Biochemist: The target is lipid A deacylase from Pseudomonadaceae, possibly one domain of it: MKTISTVITAILLTIPTIPLAQDYSTSSKEISNNTTYHLNAGVAVGATDAGDMTYRFAIAAPWNVNWLNSTVGYVSGYWDFGYTYWEGGDAAAGNHSLAVAPVFTYNFNTNSQIKPYIEVAIGVAAFSRTRVSNKKLGSAFNFEDRLGLGITFLERQKLGVRVMHYSNGGIKKPNQGVNNYSLFYSYAF

The starting binder is a 120-residue nanobody: QVQLQESGGGLVQAGGSLRLSCAASGSDYNYVIMGWYRQAPGKQRELVAAITSDGSTNYANSVKGRFTISRDNAANTVYLQMNSLKPEDTAVYYCNVTVQESNSYRRGYWGQGTQVTVSS

This is the structural model for those sequences.
Amino acid sequence: MKTISTVITAILLTIPTIPLAQDYSTSSKEISNNTTYHLNAGVAVGATDAGDMTYRFAIAAPWNVNWLNSTVGYVSGYWDFGYTYWEGGDAAAGNHSLAVAPVFTYNFNTNSQIKPYIEVAIGVAAFSRTRVSNKKLGSAFNFEDRLGLGITFLERQKLGVRVMHYSNGGIKKPNQGVNNYSLFYSYAF
Amino acid sequence: QVQLQESGGGLVQAGGSLRLSCAASGSDYNYVIMGWYRQAPGKQRELVAAITSDGSTNYANSVKGRFTISRDNAANTVYLQMNSLKPEDTAVYYCNVTVQESNSYRRGYWGQGTQVTVSS
Repeated sequence: MKTISTVITAILLTIPTIPLAQDYSTSSKEISNNTTYHLNAGVAVGATDAGDMTYRFAIAAPWNVNWLNSTVGYVSGYWDFGYTYWEGGDAAAGNHSLAVAPVFTYNFNTNSQIKPYIEVAIGVAAFSRTRVSNKKLGSAFNFEDRLGLGITFLERQKLGVRVMHYSNGGIKKPNQGVNNYSLFYSYAF
Repeated sequence: QVQLQESGGGLVQAGGSLRLSCAASGSDYNYVIMGWYRQAPGKQRELVAAITSDGSTNYANSVKGRFTISRDNAANTVYLQMNSLKPEDTAVYYCNVTVQESNSYRRGYWGQGTQVTVSS
């Protein structure tokens, strides 16, 4: 057996160290005490129960509300509009979904610069095929259920984990449902 | 940024009263929570009272019925009326405010602290 003398192109990823902290002191002379961000753009990488990869791109529109204010936390939310590519497996080609959901958040008031939150949602999704991963959905139309945990940091950034469940709610058979477990990142504009 | 100006501390006899005030400045800030913490020598800083912009309050058990928090939203000023003071209330009292800096991010600010001393 010959040694793999593969040209491992030493891709010296001389990643230029991009400072993650931006200098706010020079970009504007006007101090805004309350900034409104109108959109979040996000990406997520995940997997199904069968281990098939998922890739999500999403735009979110915050509701800009604060309900149930207390010293512990408050309720807010956003509209989420997401596209997901579902990796094909041995038995199925890749799949695509579009989803929209009202997402409710509970945001914790902490004395830290890291602001934890939880999120829940029930939304709707349309799949291009009724088979995804190793599951038969029975319908292009599915509900999208979400439970997530995240943090807001550096004012504009969110990082977290989600579990999402898709099923047609028994409208059609089969209704095996599919889960997607993901890590997400988003940025506010 | 936010500037906090505390006043009203001092020396008082047990059973007496003091009123603390803390004015927050910084135009166009949304002060969603304002309140008071205290720290006695050798102890950790503890919440005394806090009030949200819509008037919800939270008090430490040790001060319920004796202390009253209020705020003037037009003046961005929080007040702590401290009645029936006890020597155990002796501490440095810190103003704390929480600002809604963006539609998804809140930041806290601390005052310098004011000494309250209750003599027996």

Where does it sit?

Structural biologist: Mainly through CDR3, it meets target strands carrying Y74, K115 and T152, and loops around T35, N69, N111 and E155. Numbering is sequential along each chain, not by an antibody scheme. All structures and outcomes here come from computation, with nothing measured experimentally.

Biochemist: What does Q100I do in the opening round?

Structural biologist: Q100, in CDR3, only grazes target N34, N66 and Y74. With isoleucine, predicted affinity is far lower, and no reliable pose emerges. These polar surroundings may suit an amide better than a branched hydrocarbon, though such light contacts hardly explain the loss.

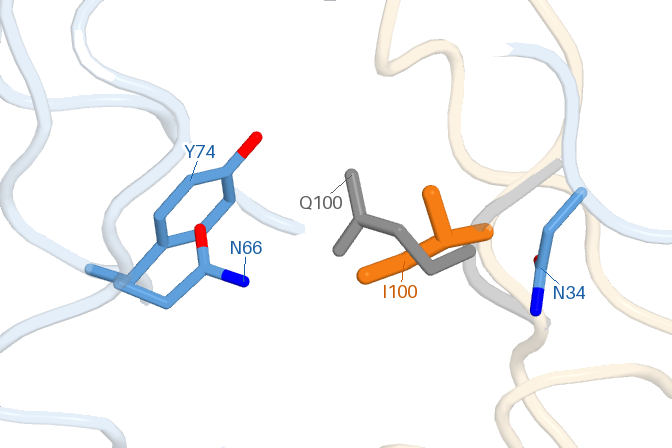
Q100I laid onto the earlier pose, with the old side chain gray, the new one orange, and target N34, N66 and Y74 blue. In every panel, a dashed line is a polar contact in that particular model; the text goes by what most predictions agree on, which may be fewer bonds.

Biochemist: And R107W?

Structural biologist: This CDR3 arginine forms a salt bridge with target E155. The modelled interaction gets weaker. The pose shifts, with tryptophan against target Q113 and binder Y105 reaching target F153, but the added packing apparently cannot replace the charge pair.

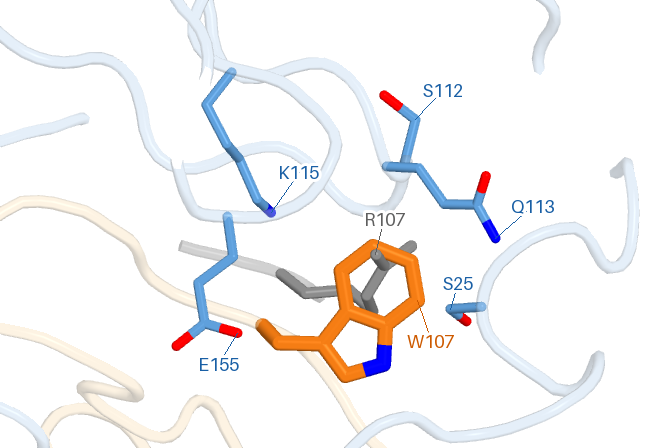
R107W with target Q113, K115 and E155.

Biochemist: What about its neighbour, with R106Y?

Structural biologist: R106 hydrogen-bonds to target N69 and N109, rests on Y74, and bonds to K115 through its own backbone. Predicted affinity drops sharply, leaving the binder's placement uncertain. A phenol probably cannot span several polar partners as arginine's guanidinium group does.

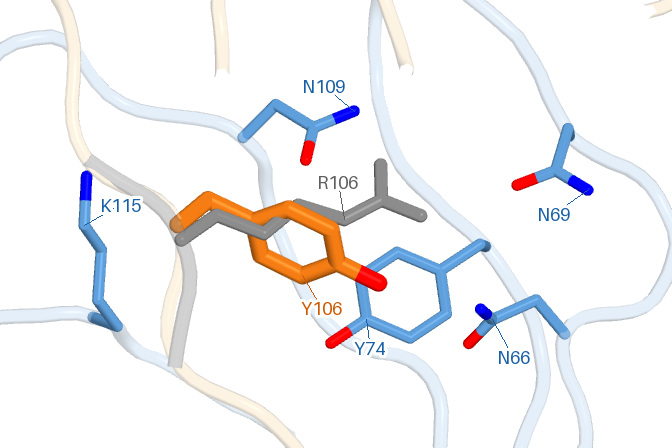
R106Y laid onto the earlier pose, with target N69, Y74 and N109.

Biochemist: How does Y105R fare?

Structural biologist: Y105, also in CDR3, lies against target Q113, K115, T152 and E155, and hydrogen-bonds to the Q113 backbone. The modelled interaction becomes much weaker, without a dependable pose. Arginine could in principle pair with E155, but this niche seems to prefer a flat, neutral ring.

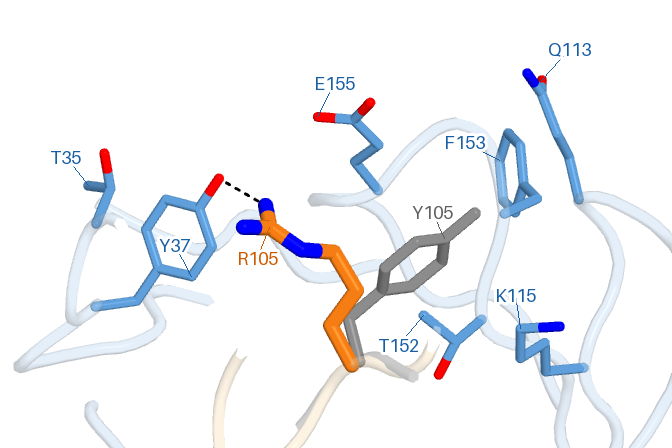
Y105R with target Q113, K115, T152 and E155.

Biochemist: What happens with S27G/I33T/R106G?

Structural biologist: In CDR1, the S27 backbone bonds to target N33 and I33 touches target T71, while R106 holds its polar network in CDR3. Predicted affinity is far lower, and no pose is trustworthy. Losing the arginine is a plausible cause, but the changes cannot be separated.

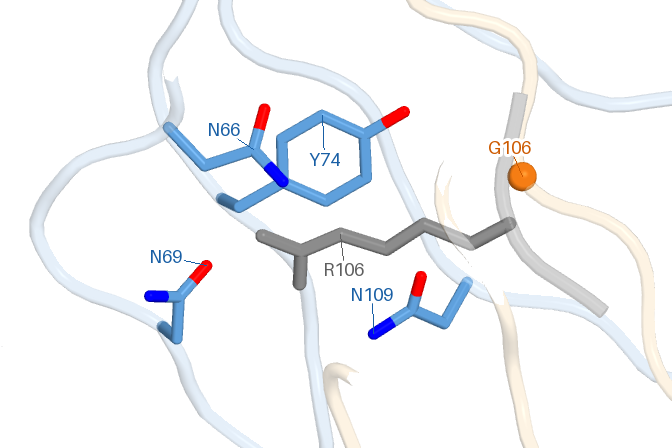
R106G with target N69, Y74 and N109.

Biochemist: And R106N alone?

Structural biologist: This again replaces the arginine linking target N69, Y74 and N109. The modelled interaction is much weaker, with no settled placement. Asparagine can hydrogen-bond too, so reach or positive charge probably matters as well.

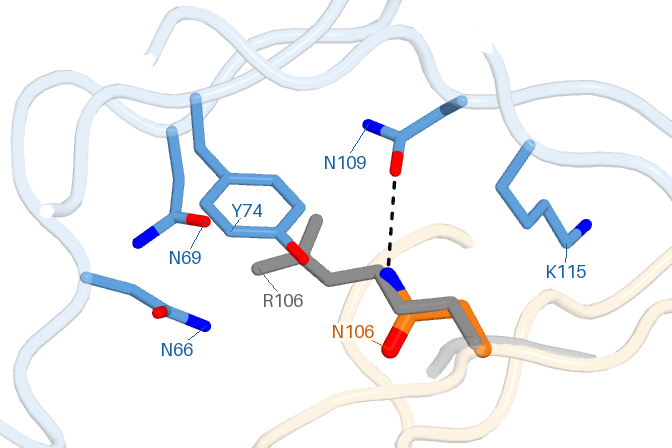
R106N with target N69, Y74, N109 and K115.

Biochemist: What does G108D do?

Structural biologist: G108, in CDR3, has no consistent target contact. Predicted affinity is higher, so this replaces the start as the running best. The aspartate forms a salt bridge with target K115 and hydrogen-bonds to the side chain and backbone of N111. Binder N96 also gains a bond to N111, while binder D28 leaves target N33. The gain likely comes from giving an unused position a charge that complements the nearby lysine.

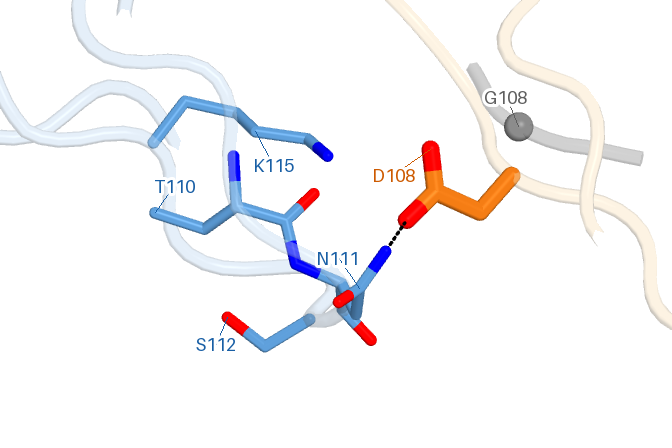
G108D with target N111 and K115.

Biochemist: On that background, what about S56Q/T57H/Y105Q?

Structural biologist: In CDR2, S56 brushes target N69, S70 and T71, and T57 has no regular partner. Y105 fills its niche beside target Q113. The modelled interaction weakens greatly, and the pose is unresolved. Loss of the ring could explain it, although the CDR2 changes may contribute.

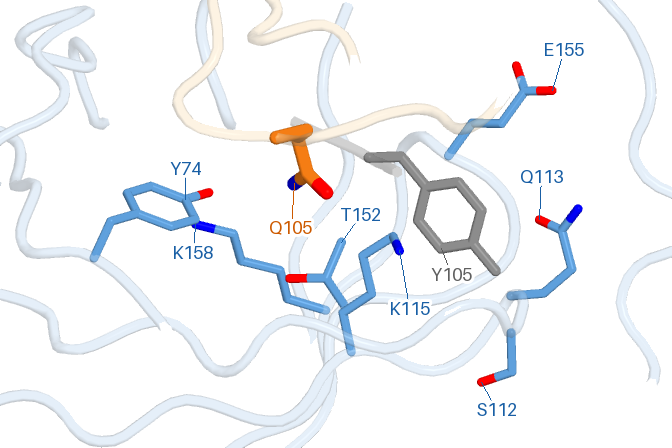
Y105Q with target Q113, K115, T152 and E155.

Biochemist: And Y105I by itself?

Structural biologist: It removes the ring lying among target Q113, K115, T152 and E155. Predicted affinity falls a long way. Isoleucine touches target E155 and R156 but makes no bond to the Q113 backbone, and binder E101 loses its backbone pairing with target T35. Hydrophobicity alone appears insufficient here.

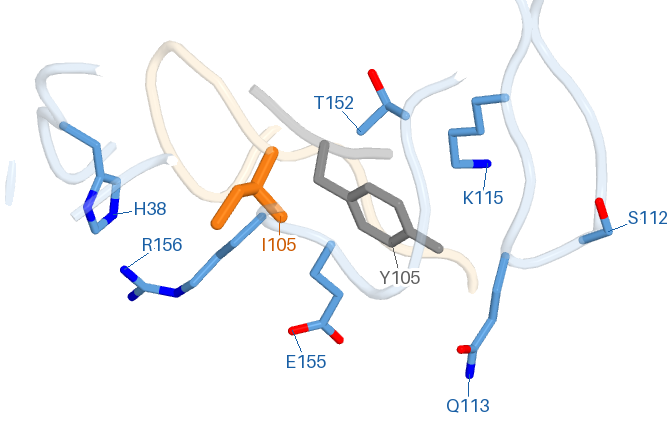
Y105I with target Q113, E155 and R156.

Biochemist: How about S27F/I51F/Y105H?

Structural biologist: S27 now lacks a stable contact, I51 in CDR2 skims target T71, and Y105 still bonds to the target's Q113 backbone. The result is a far weaker modelled interaction with no credible pose. Histidine may be too short to stand in for tyrosine, but two bulky phenylalanines confound that reading.

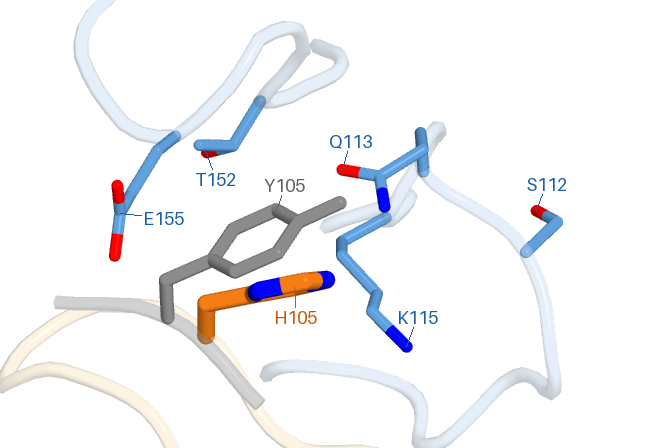
Y105H with target Q113, K115, T152 and E155.

Biochemist: What does S56I give?

Structural biologist: The serine has only glancing contact with target N69, S70 and T71. The modelled interaction gets stronger, and S56I joins G108D in the running best. Isoleucine settles against target D23 and Y24, although binder N96 and D108 each lose a hydrogen bond to target N111. A larger nonpolar side chain plausibly covers surface that serine cannot reach.

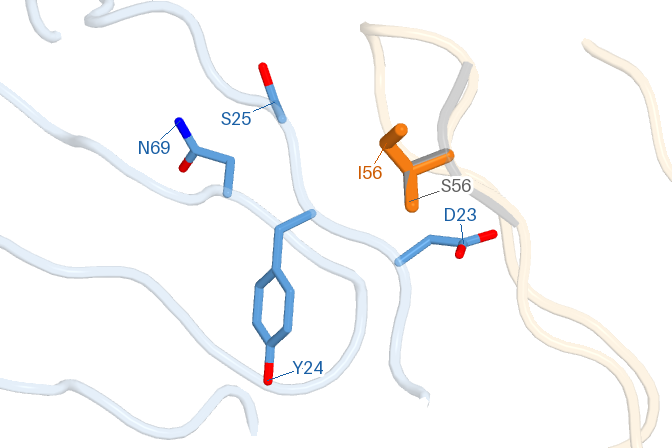
S56I with target D23, Y24 and N69, the old binder laid onto the new pose.

Biochemist: And the round with N58D/T98K/N103S?

Structural biologist: N58, in CDR2, hydrogen-bonds to target T71. In CDR3, T98 has no steady partner, while N103 pairs with the target backbone at T35, touches T36, and bonds to target Y37 and N64. Predicted affinity rises, and all three changes enter the running best.

The pose shifts. D58 still touches target T71, without the hydrogen bond. K98 lies against target N109 and bonds to N111 and the T110 backbone, despite the like charge of K115 nearby. The S103 backbone bonds to target Y74 and S76. Binder N30, V32 and Q100 also gain contacts with target E30, N69 and Y74, respectively. Lysine's reach and serine's small size may together allow a better fit, but no single change can take the credit.

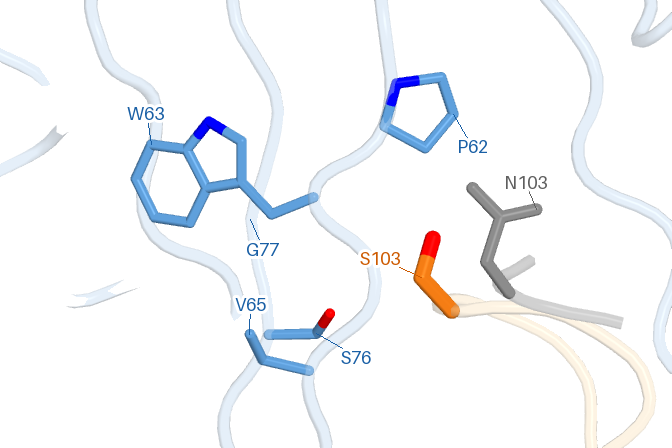
N103S with target P62, V65, S76 and G77, the old binder laid onto the new pose.

Biochemist: What about T52I?

Structural biologist: T52, in CDR2, rests against target S70. Predicted affinity is lower. Isoleucine touches target N69, S70 and T71, but binder N30 loses target E30, and the binder's V32 backbone loses its bond to N69. The extra bulk may buy local packing at the expense of CDR1 hydrogen bonds.

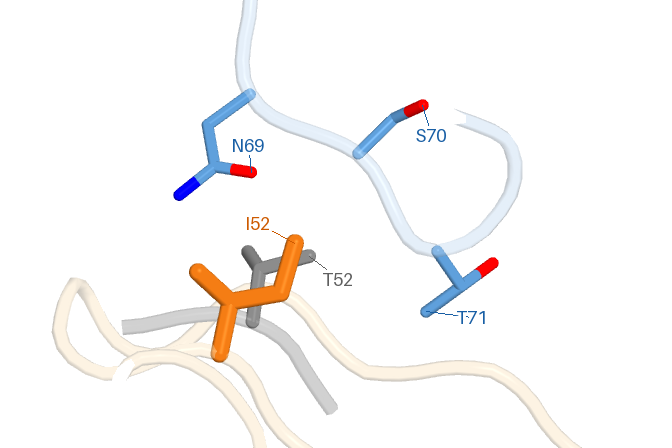
T52I with target N69, S70 and T71.

Biochemist: How does D28L/D58F/R106S turn out?

Structural biologist: D28, in CDR1, grazes target N33 and N34, and D58 touches target T71. R106 now bonds to target N66 as well as N69 and N109. The modelled interaction gets much weaker. In a shifted pose, L28 finds no lasting partner, F58 meets target S70 and T71, and S106 keeps only the contact with target Y74. The lost arginine network is the likeliest cause, given the earlier single changes, though it is not isolated here.

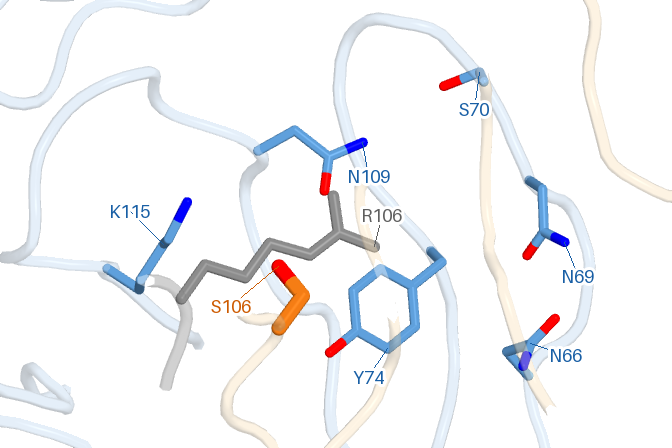
R106S with target N66, N69, Y74 and N109.

Biochemist: And V32P?

Structural biologist: V32, in CDR1, bonds through its backbone to target N69. Predicted affinity is about the same, so the running best stays. Proline keeps that bond, presumably through its carbonyl. Binder N30 loses target E30, perhaps offset by new contacts such as binder Q100 bonding to target N66.

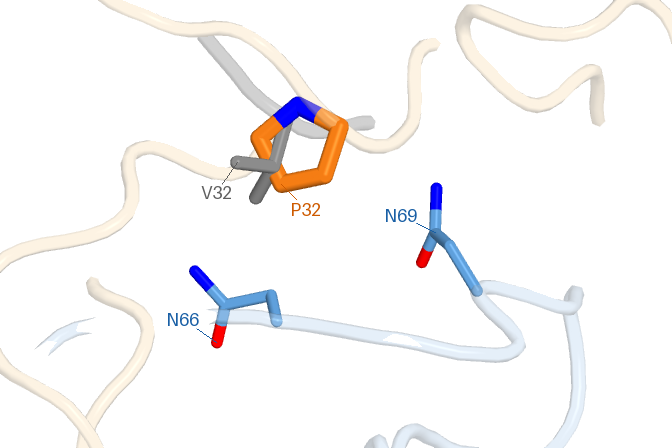
V32P with target N66 and N69.

Biochemist: What about S53D/E101K/S104D?

Structural biologist: S53, in CDR2, brushes target N69. In CDR3, E101 pairs backbones with target T36 and sits near the like-charged E155, while S104 lightly touches a target patch including K158. The modelled interaction is essentially unchanged, and these changes are not kept. D53 forms a salt bridge with target K29 and bonds to N69, and D104 pairs with target K158. However, K101 loses the backbone pairing, and binder N30 and S103 each lose a hydrogen bond, so gains and losses may cancel.

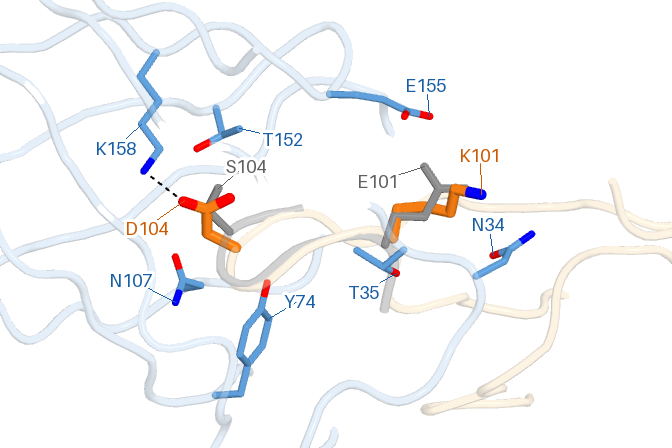
S104D and E101K with target T35, E155 and K158.

Biochemist: Which design is best overall?

Structural biologist: The one carrying S56I/N58D/T98K/N103S/G108D, with a confidently modelled interface and far higher predicted affinity than the start: QVQLQESGGGLVQAGGSLRLSCAASGSDYNYVIMGWYRQAPGKQRELVAAITSDGITDYANSVKGRFTISRDNAANTVYLQMNSLKPEDTAVYYCNVKVQESSSYRRDYWGQGTQVTVSS

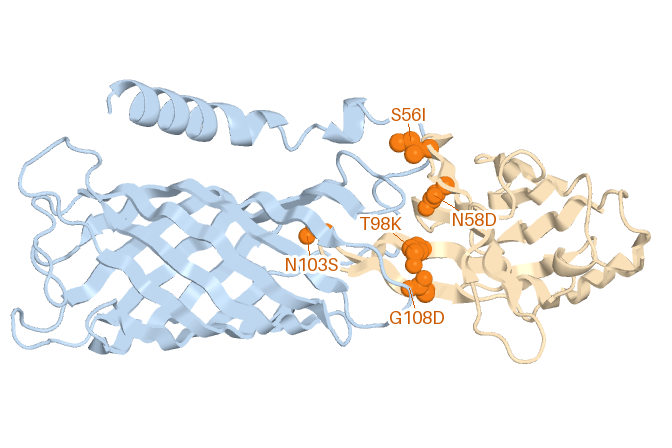
The whole final complex, with the target pale blue, the binder pale orange and side chains that differ from the start as orange spheres.

Biochemist: So what does this target want from a binder?

Structural biologist: The predictions favor an interface carried by CDR3. Position 105 suits tyrosine, whose ring fits among target Q113, K115, T152 and E155. Position 106 suits arginine, which reaches target N66, N69 and N109. Around them, the binder does best with glutamine at 100 beside target Y74, arginine at 107 opposite E155, and aspartate at 108 opposite K115.

They also favor binder D58, K98 and S103 as a set, and isoleucine at 56, although its packing is not evident in the final pose. They argue against replacing Y105 or R106, and against hydrophobic substitutions like those tried at 52, 100 and 107. Added packing or salt bridges seem to offer little when they cost the binder its existing backbone hydrogen bonds.